The binder covered a largely helical surface of a DUF1366 domain-containing protein from Streptococcus uberis, where aliphatic and aromatic side chains lay among polar and charged ones. It was a minibinder of 66 residues arranged in three helices.

Target sequence: MINNLKLEWGDKSLDYLNGEPFRTRVVLKNEDGAYYPVFFDVDAINKPDSELLQMALDINYQKNASGRAEDERFNLLGTKIAEVDQAIENSKTQSATSQKALMDVVFLFYSKGLLSDEDMASFTLA

Starting binder sequence: SMMERLLEFLHGVSDVLDILKLIYRILSTVAARLKERAEDSPEDREYLRIVLKYRRKFREKIRAAQ

Folding the sequences together gives this model.
């Protein structure tokens, strides 16, 4: 059985040593509830969750070199779709940024054989 | 090319709701293709999971905008 579950945000917290903050623990998890802790300095606790997530994912990929190429493909798809979502949410960059991100996602699907030329043509019809 | 034709179409779309609906159609088409392939491919099963997650998210955004 192959388990290709993508790591996502679990939690962040401070670890203490002798009653003093010692390090920041960021937990990555998957849908099965597995835990993958990644550690940063004490000051990292104040960073936005989205920044800590990306930092932890980058470190986890370096440690797991054997699975890195497969994880990067899944992260790329998720990242590109999330970029479309964020650009629409911001409204200020909706025209240029959302178009680029959407075209990147479409190209990825097309290159993998998930969209045909007929499908592409249909999207331009009302 | 079909990519260029789609990009030109997007330049003509000014309404965020129409963009959301387009994204939903694209993800729905891709999900159908992935469902056809997923029994034979763990990679396609994971792609399907991601596509369905976001398809649902964009569906909710469309509902909220209507």
């Amino acid at each position: 059985m192959i388990n290709n579950l993508k790591l996502e945000w679990g939690d962040k917290s401070l670890d203490y040593l002798n009653g003093e903050p010692f390090r920041t623990r960021v937990v990555l998890k998957n849908e099965d509830g597995a835990y993958y802790p990644v550690f940063f300095d004490v000051d990292a606790i104040n960073k936005p969750d989205s920044e800590l997530l990306q930092m932890a994912l980058d470190i986890n990929y370096q440690k797991n070199a054997s699975g890195r190429a497969e994880d990067e493909r899944f992260n790329l798809l998720g990242t590109k779709i999330a970029e479309v979502d964020q650009a629409i949410e911001n409204s200020k960059t909706q025209s240029a940024t959302s178009q680029k991100a959407l075209m990147d996602v479409v190209f990825l699907f097309y290159s993998k054989g998930l969209l045909s030329d007929e499908d592409m043509a249909s999207f331009t019809l009302a | 090319s079909m990519m260029e034709r789609l990009l030109e179409f997007l330049h003509g779309v000014s309404d965020v709701l129409d963009i959301l609906k387009l994204i939903y159609r694209i993800l729905s088409t891709v999900a159908a293709r992935l469902k056809e392939r997923a029994e034979d491919s763990p990679e396609d099963r994971e792609y399907l999971r991601i596509v369905l997650k976001y398809r649902r998210k964009f569906r909710e955004k469309i509902r909220a905008a209507q």

All structures and binding changes described here were computational predictions, not experimental observations. Each variant carried substitutions in the binder and was compared with the template, the best design up to that point.

The verdict on Leu22Gln, in helix 2, was far poorer predicted binding. The leucine had rested against target Phe123, and the variant could not be placed reliably on the target. A polar amide was probably ill suited to this aromatic neighbour.

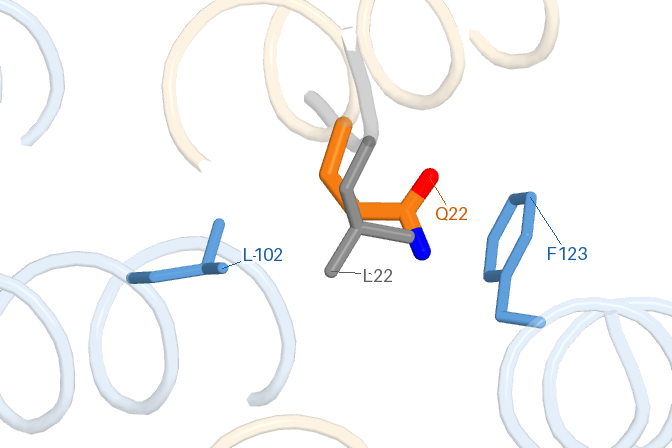
Leu22Gln near target Leu102 and Phe123, with the old side chain in gray, the new one in orange and target residues in blue. Throughout, dashed lines are the polar contacts of just the one model drawn; some don't hold up in repeat predictions, and the text doesn't count them.

The Ile23Glu variant, also altered in helix 2, underperformed the template in predicted binding. Isoleucine had contacted target Val84 and Leu102, whereas glutamate reached only Val84. New salt bridges from binder Arg49 and Lys53 to target Asp71 apparently failed to offset the cost of placing a charge among hydrophobic residues.

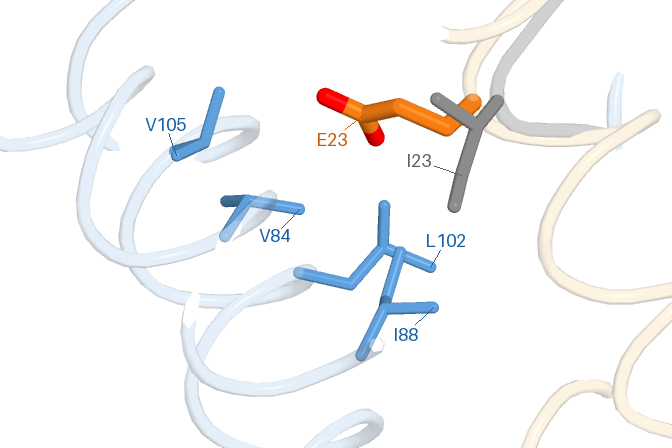
Ile23Glu with target Val84, Ile88, Leu102 and Val105.

When Leu22Met and Arg37Tyr were applied to helix 2, predicted binding fell sharply. In the template, Leu22 met target Phe123, while Arg37 lay against target Leu114 and hydrogen-bonded to the backbone of target Lys112. The variant had no dependable bound structure, and neither substitution could be singled out.

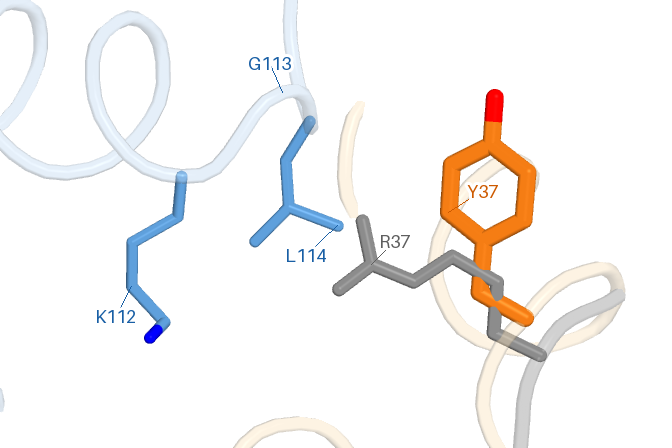
Arg37Tyr near target Lys112, Gly113 and Leu114, with the variant superimposed on the earlier design's pose.

For Ile19Phe, in helix 2, the result was improved predicted binding. Isoleucine had contacted only target Gln94, but the ring also reached Ile88, Ser98 and Leu102, and binder Ile26 gained contact with that leucine. The larger side chain seemed to fill space left between the target's helices. This variant became the template.

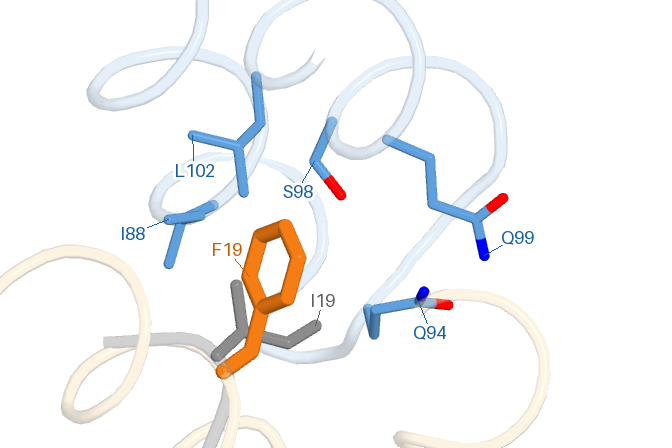
Ile19Phe among target Ile88, Gln94, Ser98, Gln99 and Leu102.

The predicted binding of Leu7Ala, in helix 1, paralleled that of the template, which was retained. Alanine still touched target Met103, suggesting that the rest of the leucine had added little.

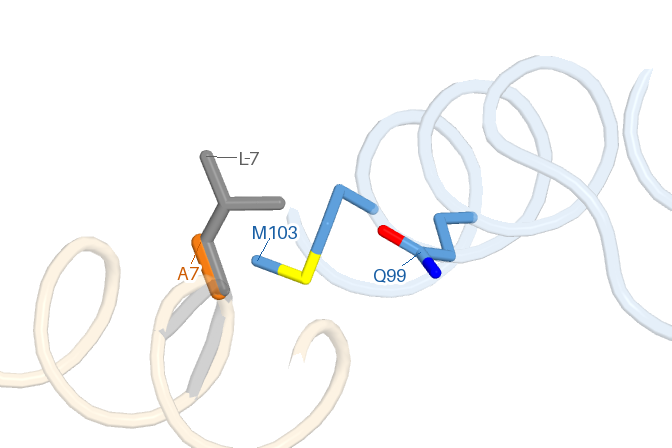
Leu7Ala beside target Gln99 and Met103.

With Met3Thr and Leu10Val in helix 1 and Tyr54Phe in helix 3, predicted binding stayed flat, and the template stood. Thr3 kept target Met120 but gave up Met103, Val106 and Phe107. Val10 preserved the leucine's contacts with target Gln99, Leu102 and Met103, though not its backbone hydrogen bond to Gln94. Phe54 added target Gly78 to Ile81 and Ala82, so losses and gains may have cancelled.

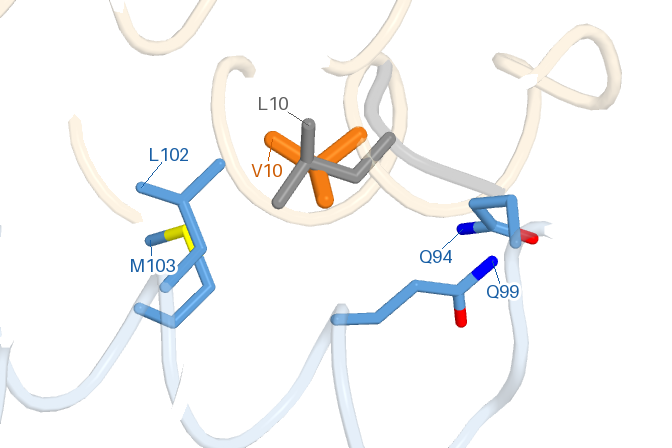
Leu10Val with target Gln94, Gln99, Leu102 and Met103.

His11Asn, in helix 1, left predicted binding essentially unaffected and was not adopted. The histidine's hydrogen bond to target Gln99 gave way to a glancing contact, implying that this bond was worth little.

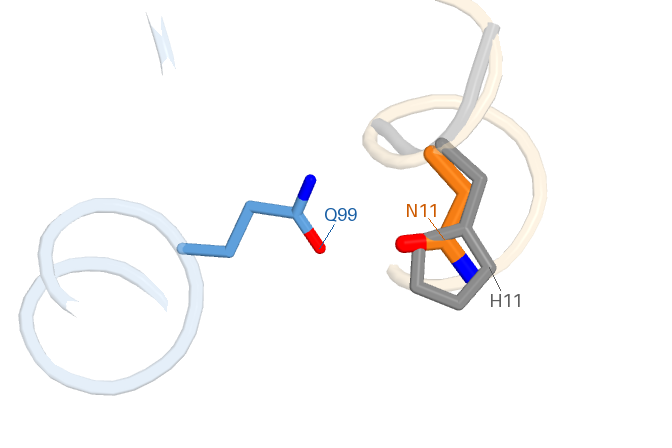
His11Asn beside target Gln99.

The variant combining Arg5Ala in helix 1, Asp15Ser in the following loop and Val16Leu in helix 2 far outperformed the template in predicted binding, and replaced it. Position 5 only grazed target Thr124 before and after. Ser15 brushed target Gln94, where aspartate had made no lasting contact, and Leu16 met target Thr93 as valine had. These small differences did not explain the gain or identify its source.

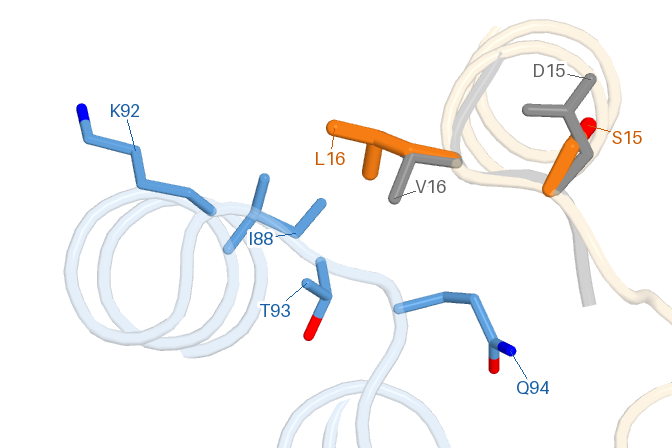
Val16Leu and Asp15Ser near target Ile88, Lys92, Thr93 and Gln94, with the old binder superimposed on the new pose.

When Phe19Thr was introduced in helix 2, predicted binding dropped steeply. The ring had engaged target Ile88, Gln94, Ser98, Gln99 and Leu102, whereas threonine merely skimmed Ile88. Binder Leu16 and Ile26 also lost contacts. The order of phenylalanine, isoleucine and threonine suggested that this site rewarded hydrophobic bulk.

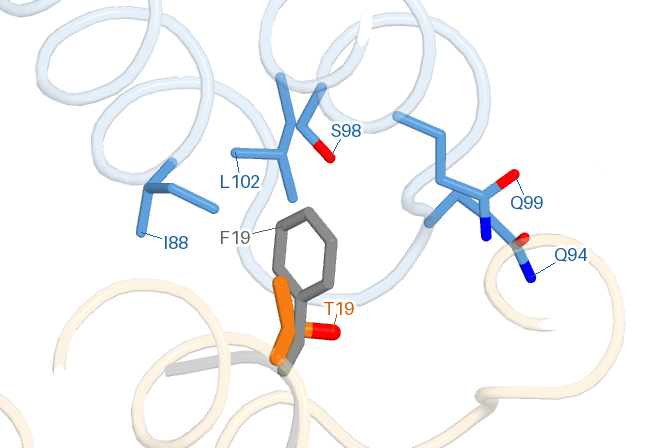
Phe19Thr among target Ile88, Gln94, Ser98, Gln99 and Leu102.

The outcome of Ile50Gln, in helix 3, was poorer predicted binding. Glutamine hydrogen-bonded to target Asn75, against which isoleucine had simply rested. The bond may not have repaid the loss of nonpolar surface and the cost of stripping water from the amide.

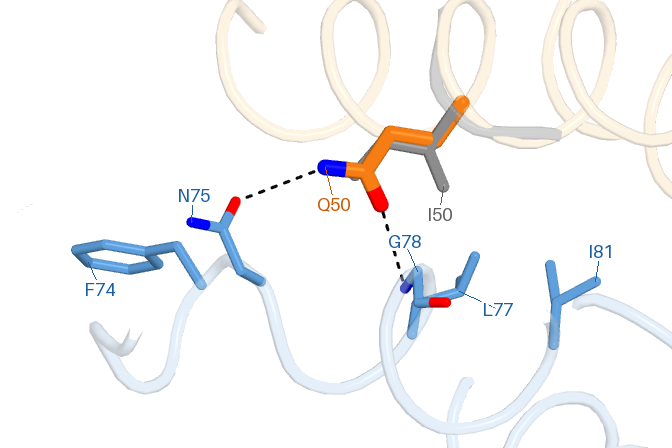
Ile50Gln with target Phe74, Asn75, Leu77, Gly78 and Ile81.

The variant with Met3Pro and Phe9Tyr in helix 1 and Phe58Pro in helix 3 fell far short of the template in predicted binding. Pro3 kept target Phe107 and Met120 and gained Tyr110, but lost Met103 and Val106. Tyr9 retained the contact with target Thr124. Pro58 lost the ring's contact with target Asp85 and scarcely reached Ile88. Proline lacks a backbone amide hydrogen and may have disturbed a helix, although no substitution was isolated.

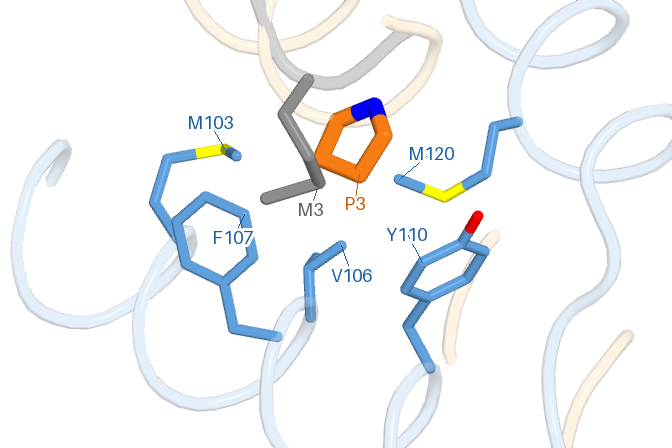
Met3Pro with target Met103, Val106, Phe107, Tyr110 and Met120.

On applying Met2Arg, Arg37Lys and Tyr47Lys, one in each helix, predicted binding held level, and the template was kept. Arg2 remained against target Met120 while exchanging Ala121 for Asp117. Lys37 lost the hydrogen bond to the backbone of target Lys112 and stayed only loosely near Leu114. Lys47 kept target Leu77 but lost the tyrosine's packing and hydrogen bond with Lys112. Bonds to this target lysine thus appeared dispensable.

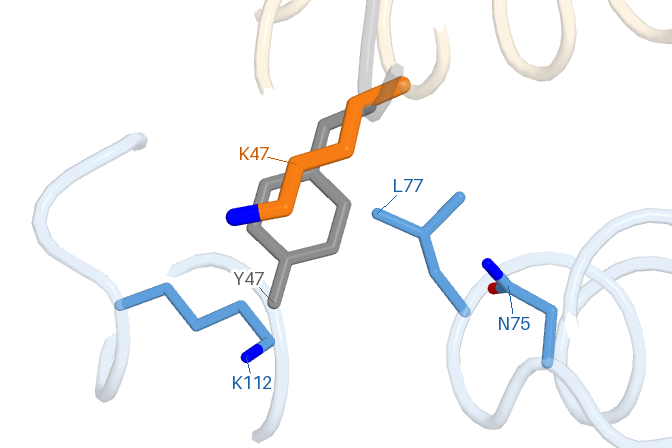
Tyr47Lys near target Asn75, Leu77 and Lys112.

For Val13Ala in the first loop with Phe58Val in helix 3, the result was much poorer predicted binding. Position 13 lost a faint contact with target Gln94, position 58 lost its contact with target Asp85, and neither found a stable new partner. Both variants lacking Phe58 had fared badly, which hinted that the ring mattered, but each carried other substitutions.

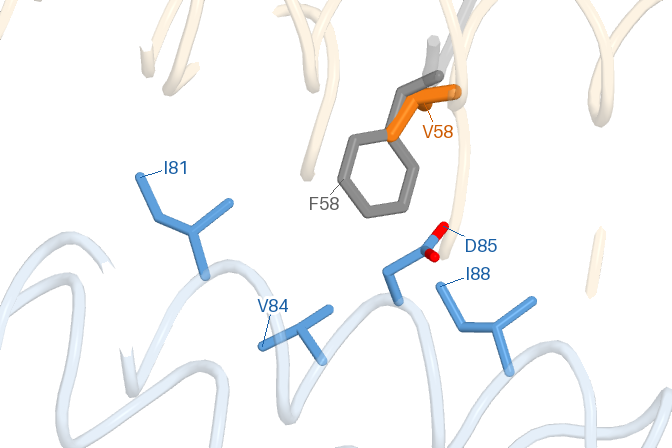
Phe58Val near target Ile81, Val84, Asp85 and Ile88.

The Ile23Leu and Arg25His variant, doubly altered in helix 2, greatly underperformed the template in predicted binding. Leu23 only brushed target Val84, Ile88 and Leu102, whereas isoleucine had sat firmly against Leu102. His25 stayed on target Phe123 but lost the hydrogen bond to the backbone of Ser122. Altered branching, shorter reach or both could have been responsible.

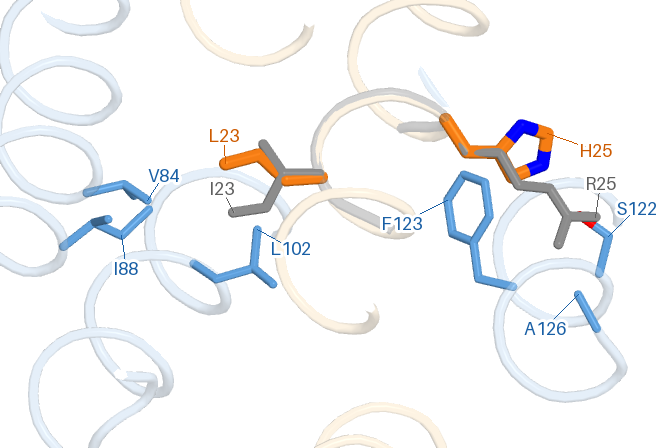
Arg25His and Ile23Leu with target Val84, Ile88, Leu102, Ser122, Phe123 and Ala126.

When Met3Leu was applied to helix 1, predicted binding barely moved, and the template remained. Leucine kept target Phe107 and Met120 but lost Met103 and Val106. As with threonine earlier, the methionine's full reach seemed unnecessary.

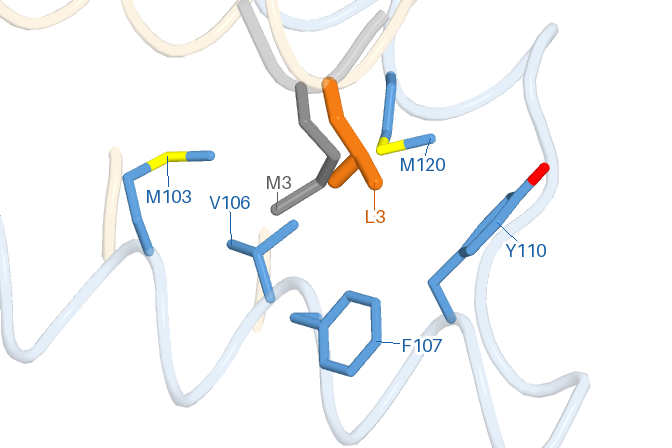
Met3Leu with target Met103, Val106, Phe107, Tyr110 and Met120.

The verdict on Leu22Ile, in helix 2, was unchanged predicted binding, and it was not carried forward. Isoleucine made no persistent contact with target Phe123, so losing that contact alone could not explain the earlier glutamine and methionine variants. A branched aliphatic residue might instead have supported the binder's own structure.

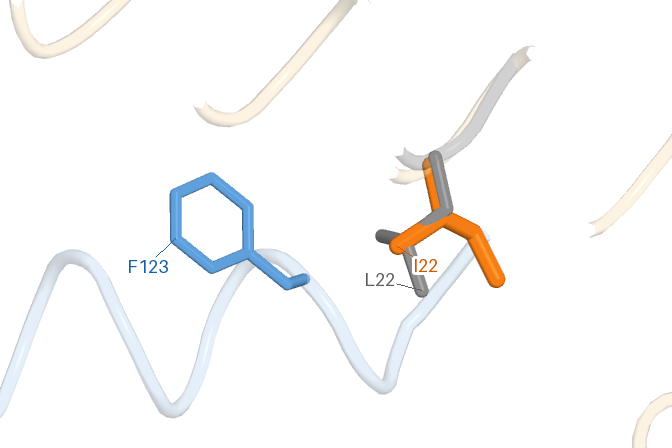
Leu22Ile beside target Phe123.

The variant with Leu10Val in helix 1 and Arg33Leu in helix 2 outperformed the template in predicted binding and took its place. Val10 kept target Gln99 and Met103, losing Leu102 and a backbone hydrogen bond to Gln99. Leu33 met target Leu114 as arginine had, but offered it an uncharged, nonpolar partner. Binder Met3 also gained target Tyr110, and binder Leu6 gained target Met120 and Phe123. Leu10Val had appeared in a neutral combination, making Leu33 a plausible but unproven source of the gain.

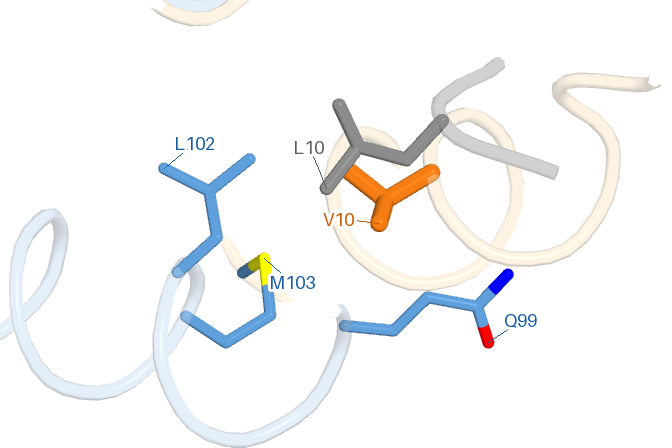
Leu10Val with target Gln99, Leu102 and Met103.

With Arg37Lys applied alone to helix 2, predicted binding stayed flat, and the template was retained. By then the arginine only grazed target Lys112, Gly113 and Leu114, and lysine still brushed Leu114, so there was probably little to lose.

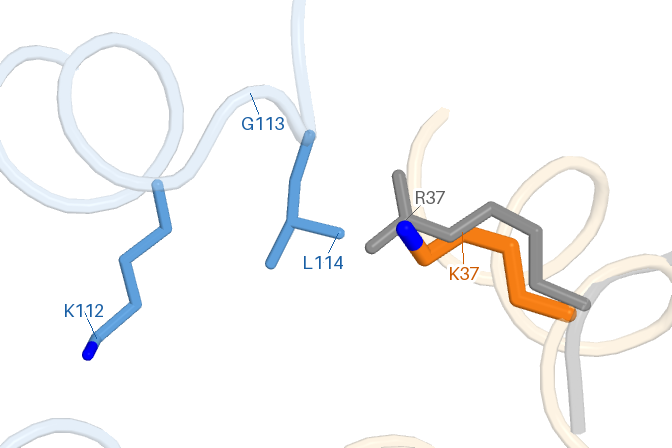
Arg37Lys near target Lys112, Gly113 and Leu114.

The best design overall carried Arg5Ala, Leu10Val, Asp15Ser, Val16Leu, Ile19Phe and Arg33Leu. Its predicted binding was far better than that of the starting design, and its interface was modelled with confidence.

Final binder sequence: SMMEALLEFVHGVSSLLDFLKLIYRILSTVAALLKERAEDSPEDREYLRIVLKYRRKFREKIRAAQ

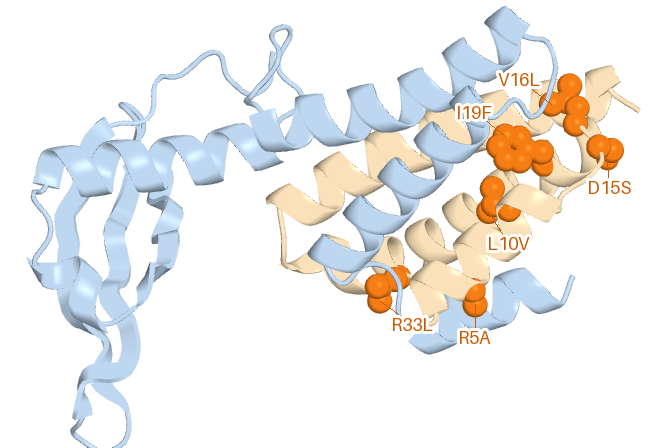
The whole final complex, with the target in pale blue, the binder in pale orange and side chains that differ from the start as orange spheres.

Taken together, the predictions favored a hydrophobic interface centred on helix 2. The clearest preference was for a large aromatic residue at binder position 19, between target Ile88 and Leu102. Leucine or isoleucine suited position 22, and isoleucine suited positions 23 and 50. Less certainly, the predictions favored keeping Arg25 near target Ser122 and Phe58 near target Asp85. Ala5, Ser15 and Leu16 were supported only as a group, as were Val10 and Leu33. Binder Leu6, Ile26 and Val30 covered the nonpolar surface around target Met103, Phe109 and Leu114, and binder Lys57 and Lys61 paired with target Asp85, but none of these was varied.

Positions 3, 7, 11 and 37 each tolerated a modest substitution. The predictions argued against a small polar residue at 19, glutamine at 22 or 50, a negative charge at 23 and, more tentatively, proline within the helices.